Nanobody substitutions at the surface of an HxlR family regulator

The site on this target, a DNA-binding HxlR family transcriptional regulator from Bacillales, posed a problem of mixed chemistry. Acidic and basic side chains lay among leucine, proline and tyrosine on a surface built from helices, strands and loops. A binder had to cover the nonpolar parts while accommodating charges of both signs.

Target sequence: MSDQLHPGYEPESPCHYRRALEVVSSKWTVLVFYELEKGSKRYSELRKQIEGVTKKMLTQTLRQLERDGLVRRTVYPTVPPTVDYALTPLGLTLIEPMRMLHRWTEAHYDSVLQSRRAYDNEPAPEDAAEPDLAAEPD

Starting nanobody (VHH) sequence: EVQLVESGGGLVQPGGSLTLSCAASGSDISGATLAWYRQAPGKKRELVAGIDHVGDTAYADSVKGRFTISRDNAKNSVYLQMNSLRAEDTAVYYCAVYGVSDSSEAHWGQGTLVTVSS

Predicted structure:
Amino acid sequence: MSDQLHPGYEPESPCHYRRALEVVSSKWTVLVFYELEKGSKRYSELRKQIEGVTKKMLTQTLRQLERDGLVRRTVYPTVPPTVDYALTPLGLTLIEPMRMLHRWTEAHYDSVLQSRRAYDNEPAPEDAAEPDLAAEPD
Amino acid sequence: EVQLVESGGGLVQPGGSLTLSCAASGSDISGATLAWYRQAPGKKRELVAGIDHVGDTAYADSVKGRFTISRDNAKNSVYLQMNSLRAEDTAVYYCAVYGVSDSSEAHWGQGTLVTVSS
Repeated sequence: MSDQLHPGYEPESPCHYRRALEVVSSKWTVLVFYELEKGSKRYSELRKQIEGVTKKMLTQTLRQLERDGLVRRTVYPTVPPTVDYALTPLGLTLIEPMRMLHRWTEAHYDSVLQSRRAYDNEPAPEDAAEPDLAAEPD
Repeated sequence: EVQLVESGGGLVQPGGSLTLSCAASGSDISGATLAWYRQAPGKKRELVAGIDHVGDTAYADSVKGRFTISRDNAKNSVYLQMNSLRAEDTAVYYCAVYGVSDSSEAHWGQGTLVTVSS
């Protein structure tokens, strides 16, 4: 899809597809989903299992997923109260689409990298007076 | 700790109906998210239906309108009513439960075979 470098998107675009892509575009969303596919987790368990995530990033991610109805925060009436995060039934339906993309990258991303290297090593195309591309050897 | 036992699988004709049951023991599942998955030979395991503790449900597109997930917390059980069965519904059906204990792992049953054949 050509990037709308200019503002916004076409008004006729399906908003629900764009929103789904925004949900799965975050590294932290993907990692949270994979952890919660294993079972419900406490915040501290997610924090421990997801390398490199800050408290701010994890909290923002969980809030967005809860807002979208993909994750549910549940307080159980234990002593003291137990708080868990879990995928909702809707969230569970998103796992397979995410796996399909993951499998594609496992199978094909080397080809993408090869294409990028070939492109970056070619002289700039017709629109460019950009010596940088020709002058930046890999 | 929690153990899940599926039952109700069997051989059924196309167009027929079958009810799967999953009984949990060892932990109360009333606060849990429950799901049915299936795996046909040579295929990956796929979500069929899910239901959470507040009663929200979701279904795979291939089963919408034909299958209904339900729960009975008093019996610590989850059910899958399967109507208008087709040959492509043939699979081993698994019950899964999320959030039943301090364990961070989902719990799975051993599966029950459903065969839809003329």

Residues are numbered sequentially along each chain, not by an antibody scheme. All structures and binding effects here were computed, and only experiments could confirm them.

The first design put A58G+Y98F into the starting nanobody. In CDR2, A58 had rested against target P89, and in CDR3, Y98 had rested against target L92. Predicted affinity decreased, and the starting sequence remained the running best. The variant could not be placed reliably on the target, so its contacts were unknown. Glycine removed a methyl group and loosened the backbone, while phenylalanine kept the ring but removed its hydroxyl. Either loss could have been responsible.

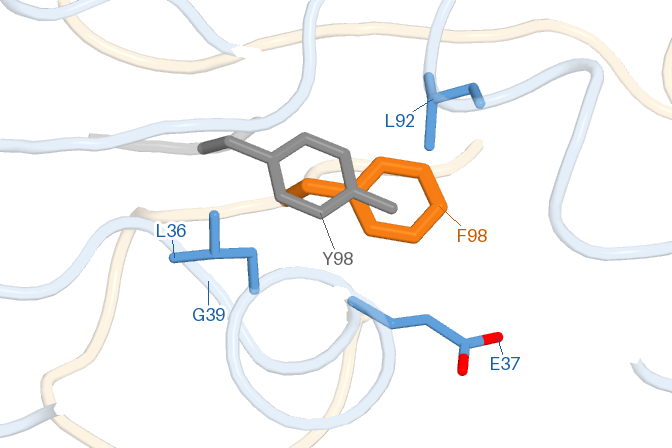
Binder Y98F is shown with target L36, E37, G39 and L92, with the old side chain in gray, the new one in orange and target residues in blue. In every panel, a dashed line is a polar contact in that particular model; the text follows the consensus of the predictions, so the two can differ.

V100T changed a CDR3 valine that had no consistent contact with the target. The substitution was predicted to be helpful and was carried forward. The new threonine only grazed target S40, too little to explain the gain. Threonine resembles valine in shape but replaces a methyl with a hydroxyl, which may have suited a position with little to pack against.

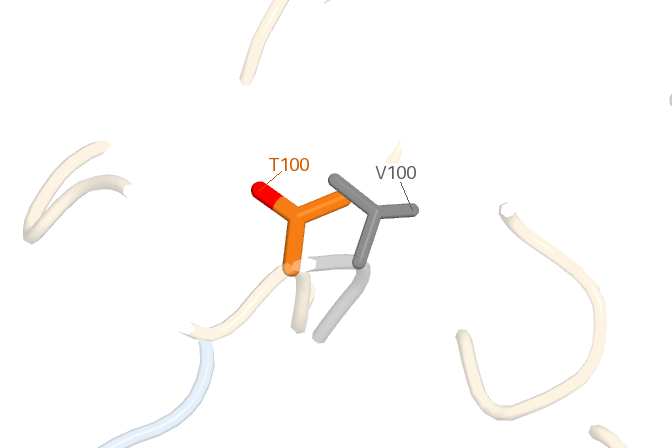
Binder V100T is shown with no target residue near enough to be drawn.

H53P replaced a CDR2 histidine that lay against target R72 and T74. Predicted affinity decreased sharply, and the histidine was kept. No dependable binding geometry emerged. Proline restricts the backbone and lacks an amide hydrogen, so it may have distorted the loop carrying binder D52 and D56, both salt-bridge partners of target R72.

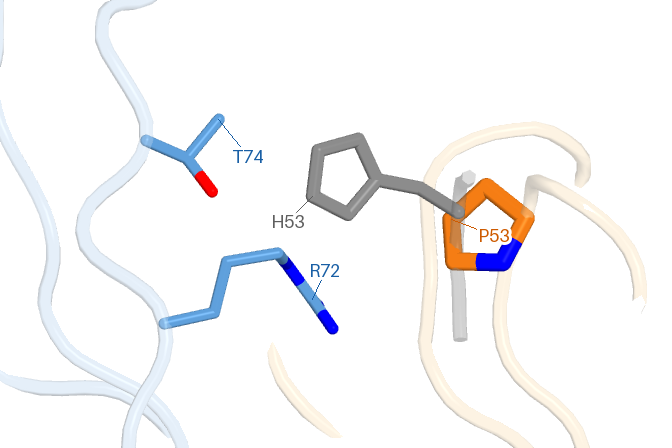
Binder H53P is shown beside target R72 and T74.

I51T altered a CDR2 isoleucine that only brushed target P89. It was predicted to be harmless but offered no clear gain, so the running best kept isoleucine. Threonine made the same marginal contact, suggesting that the interface depended little on this side chain.

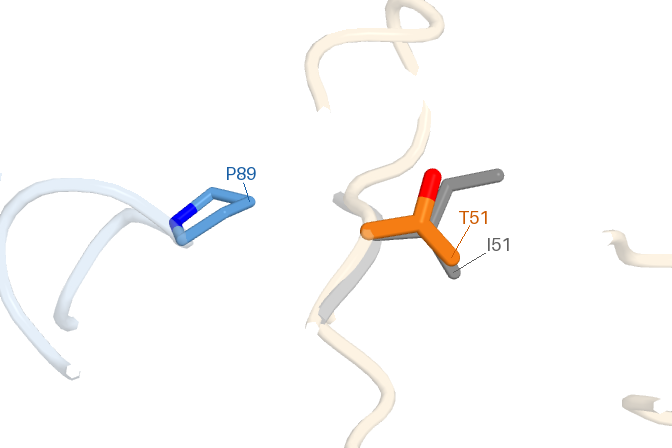
Binder I51T is shown with target P89.

The next design combined V54D+E105S. Binder V54 in CDR2 had been in faint contact with target R72, and binder E105 in CDR3 had shared a backbone-to-backbone hydrogen bond with target K38. The pair was predicted to destabilize the complex greatly and was dropped. The modelled arrangement was too uncertain to give contacts. Another aspartate near binder D52 and D56 may have crowded negative charge into the loop. Serine could in principle have kept the backbone bond but might have changed the shape of CDR3, and the two effects could not be separated.

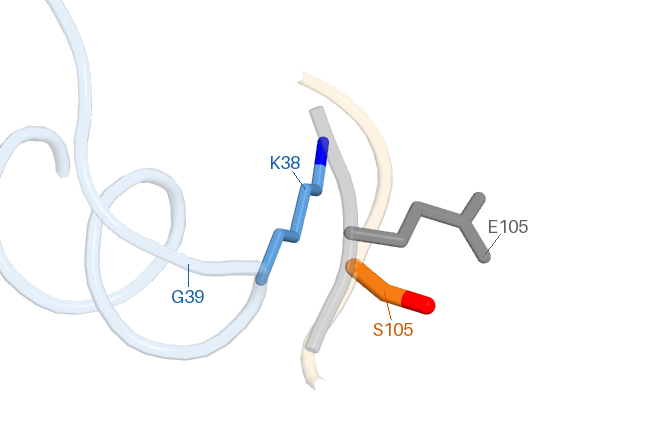
Binder E105S is shown with target K38 and G39, with the variant laid onto the earlier design's pose.

T33V+H53N changed CDR1 and CDR2 together. Binder T33 had formed a hydrogen bond to the backbone of target L87, while binder H53 had contacted target R72 and T74. A large decrease in predicted affinity followed, and neither substitution was kept. The variant had no well-defined position on the target. Valine lacks the hydroxyl that threonine uses for such a bond, which offered a plausible cause, although the asparagine may also have contributed.

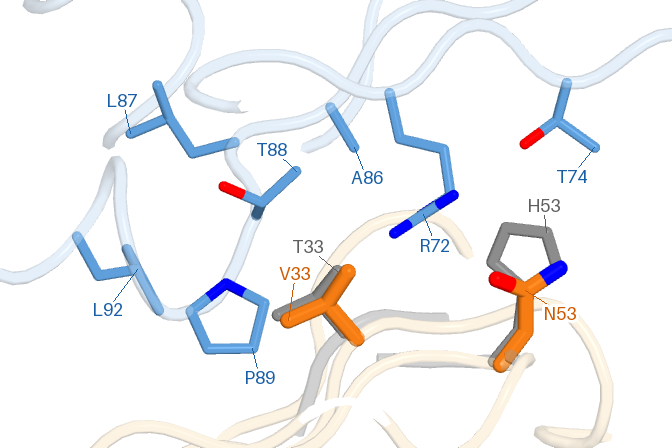
Binder T33V+H53N is shown with target residues including R72, T74, L87 and P89.

In G31L+Y98T, the CDR1 glycine had made a hydrogen bond from its backbone to target Y76, and the CDR3 tyrosine had lain across target E37, G39 and L92. This design was predicted to be very harmful, and the running best stood. No trustworthy model of its contacts was obtained. Leucine may have crowded a turn that favored glycine, and threonine was probably too short to cover the same surface as an aromatic ring. Neither was tested alone.

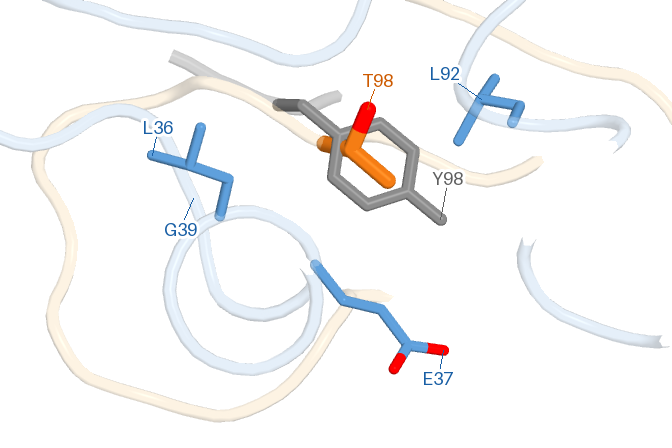
Binder Y98T is shown with target L36, E37, G39 and L92.

T57Y+A106N enlarged two binder residues. T57 in CDR2 had just reached target P89, and A106 in CDR3 had made a main-chain hydrogen bond with the backbone of target K38. Predicted affinity decreased, so both were left as they had been. The variant's placement was uncertain. A backbone bond does not require alanine, so the cost may have come from fitting in a bulky tyrosine or a polar asparagine.

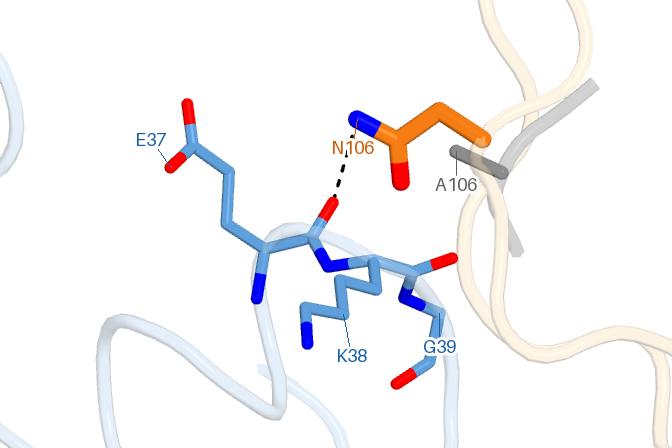
Binder A106N is shown beside target E37, K38 and G39.

D56N exchanged a CDR2 aspartate, which had formed a salt bridge with target R72, for its neutral amide. The change was predicted to destabilize the complex and was not adopted. Although the new contacts could not be established, the two side chains are so close in size that lost charge was the likeliest explanation. Binder D52 apparently could not make up for it.

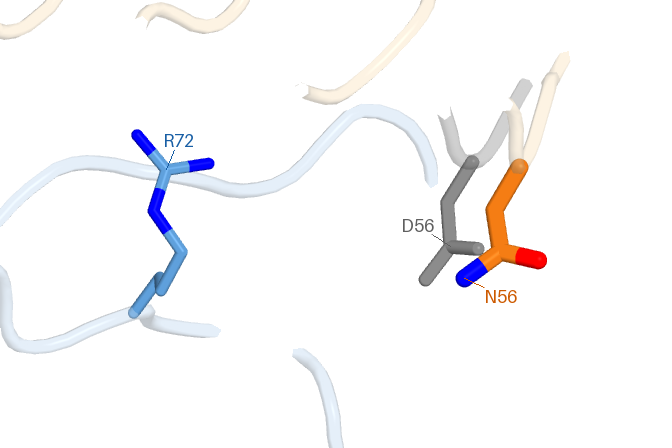
Binder D56N is shown with target R72.

D52F+T57Y placed two aromatic rings in CDR2. Binder D52 had formed a salt bridge with target R72 and pressed against target P89, which binder T57 touched only lightly. Predicted affinity decreased steeply, and the design was set aside. No convincing bound arrangement was found. Phenylalanine could not preserve the salt bridge, and the rings may have been too bulky. Both designs containing T57Y had now lost ground, but each carried a second substitution, so the tyrosine's share remained unknown.

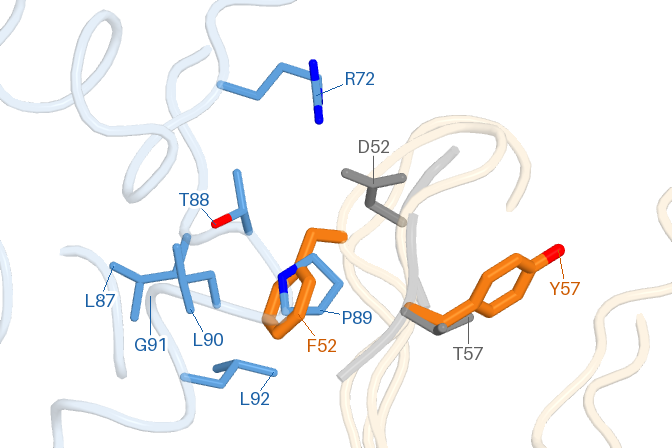
Binder D52F+T57Y is shown near target R72 and L87 through L92, with the variant laid onto the earlier design's pose.

S104R+A106V changed two CDR3 positions. Binder S104 had skimmed target K38, G39 and K41, and binder A106 had held its backbone bond with target K38. Predicted affinity increased greatly, and both substitutions joined V100T in the running best. Binder R104 made a backbone-to-backbone hydrogen bond with target S40, lay against target S40, R42 and D84, and formed a salt bridge with target E45. Binder V106 kept the backbone bond to target K38 and added packing against that residue. The broader contact and new charge pair probably outweighed the arginine's closeness to the positive target R42, though this design alone could not divide the credit.

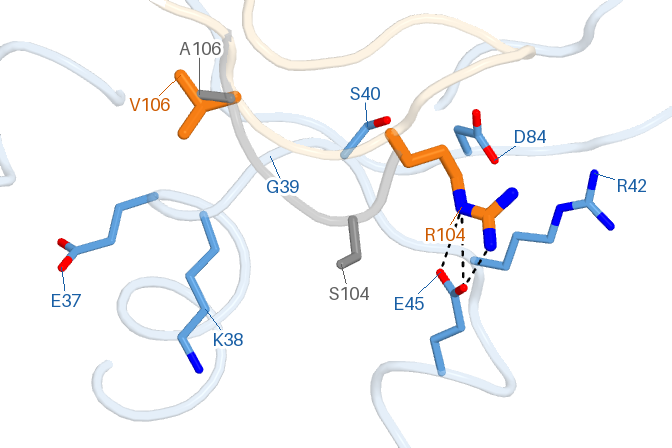
Binder S104R+A106V is shown with target residues including K38, S40, R42, E45 and D84, with the old binder laid onto the new pose.

H53S+S101P came next. In the running best, binder H53 leaned on target R72, and binder S101 in CDR3 leaned on target Y76. The pair was predicted to stabilize the complex and was carried forward. Binder S53 had little contact with target R72, while binder P101 stayed against target Y76. Elsewhere, the backbone of binder G31 regained a hydrogen bond to target Y76, and binder R104 switched its salt bridge from target E45 to D84. Proline often sits well against an aromatic ring and may also have stiffened CDR3, but its effect was not isolated. Histidine was evidently dispensable at binder position 53, so the earlier losses more likely reflected the particular replacements there or the accompanying T33V.

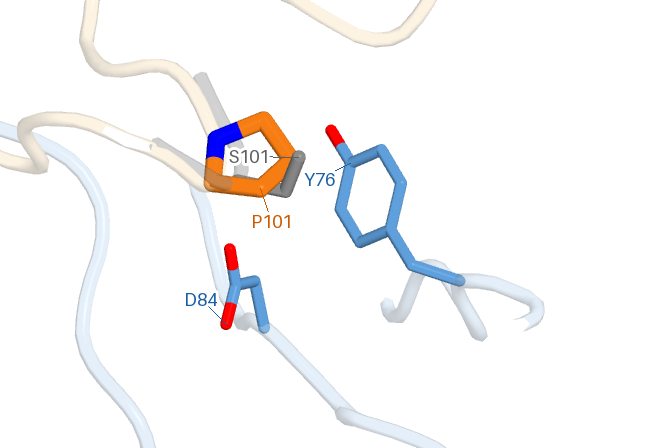
Binder S101P is shown with target Y76 and D84.

R104E reversed the charge of the binder arginine, which had contacted target S40, R42 and D84, with a backbone bond to S40 and a salt bridge to D84. The reversal was predicted to be harmful, and arginine stayed. Glutamate kept the backbone bond, packed against target S40, K41 and R42, and formed both a salt bridge with R42 and a hydrogen bond to its backbone. These favorable-looking contacts did not explain the result. However, the pairing with target D84 was gone, as was a salt bridge between binder framework K44 and target E96. Those losses, or repulsion from target E45 and D84, may have cost more than the new bonds returned.

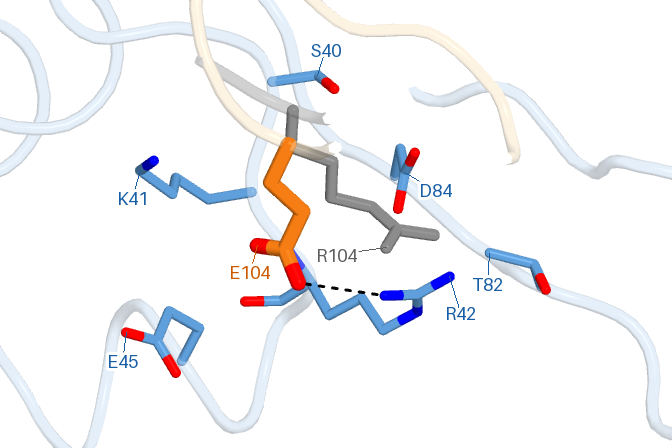
Binder R104E is shown with target S40, K41, R42, E45, T82 and D84.

T33Y replaced the CDR1 threonine that hydrogen-bonded to the backbone of target L87. Predicted affinity decreased by a wide margin, and threonine was retained. The complex could not be modelled with confidence. Tyrosine also has a hydroxyl, but carries it at the far end of a large ring, probably out of position for the same bond. Together with the design containing T33V, this suggested that the position needed both small size and a hydroxyl.

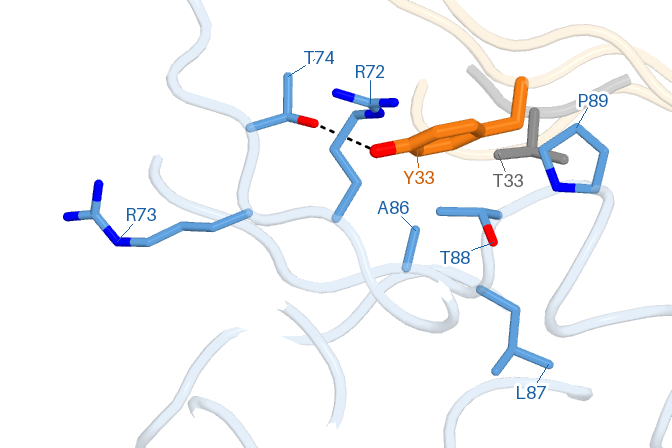
Binder T33Y is shown with target residues including R72, T74, A86 and L87.

R104S restored the original serine in place of the binder arginine that lay along target S40 and R42 and paired with target D84. The reversion was predicted to destabilize the complex and was not kept. Serine preserved the backbone bond with target S40 but lost the packing and the salt bridge. This single change indicated that the arginine side chain itself contributed, probably through those contacts, while leaving open how much A106V had added.

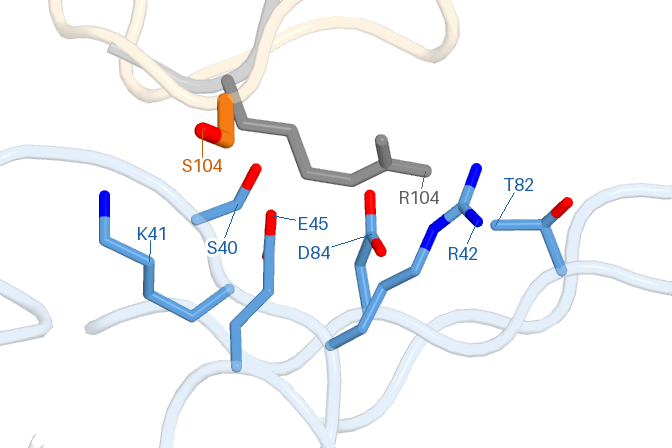
Binder R104S is shown with target S40, K41, R42, E45, T82 and D84.

The best design overall carried H53S+V100T+S101P+S104R+A106V. Its predicted affinity was far higher than that of the starting nanobody, and its interface was modelled with confidence.

Final sequence: EVQLVESGGGLVQPGGSLTLSCAASGSDISGATLAWYRQAPGKKRELVAGIDSVGDTAYADSVKGRFTISRDNAKNSVYLQMNSLRAEDTAVYYCAVYGTPDSREVHWGQGTLVTVSS

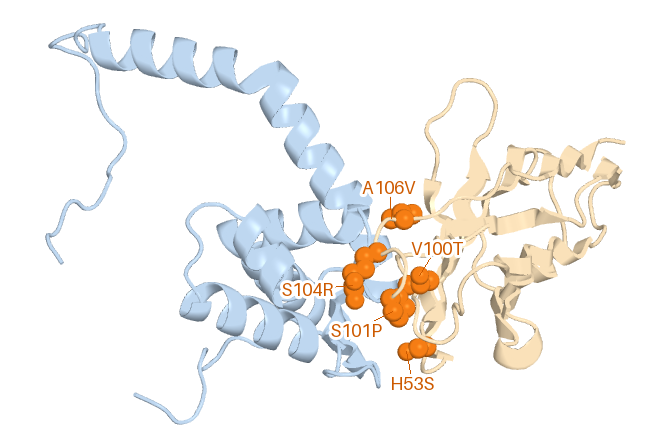
The whole final complex is shown with the target in pale blue, the binder in pale orange and the side chains that differ from the start as orange spheres.

The predictions favored a binder whose CDR3 paired backbone to backbone with target K38 and S40, through binder Y98, R104 and V106. Arginine at 104, able to reach target E45 or D84, was preferred to both glutamate and serine, and threonine at 100 was preferred to valine. Binder V106 against target K38, binder P101 against target Y76 and a small serine at binder position 53 were also favored, though each was introduced only as half of a pair.

Elsewhere, the favored models placed binder aspartates 52 and 56 at target R72, binder T33 at the backbone of target L87, and the backbone of binder G31 at target Y76. Binder L47, A58 and Y98 covered the patch formed by target P89, L92 and T93, and binder K44 paired with target E96. The predictions argued most directly against proline at binder position 53, tyrosine at 33, neutralizing 56, and shortening or reversing the charge of 104. With less certainty, because the substitutions came in pairs, they also argued against bulk at 31, 52 or 57, removing the hydroxyl at 33, and replacing the tyrosine at 98.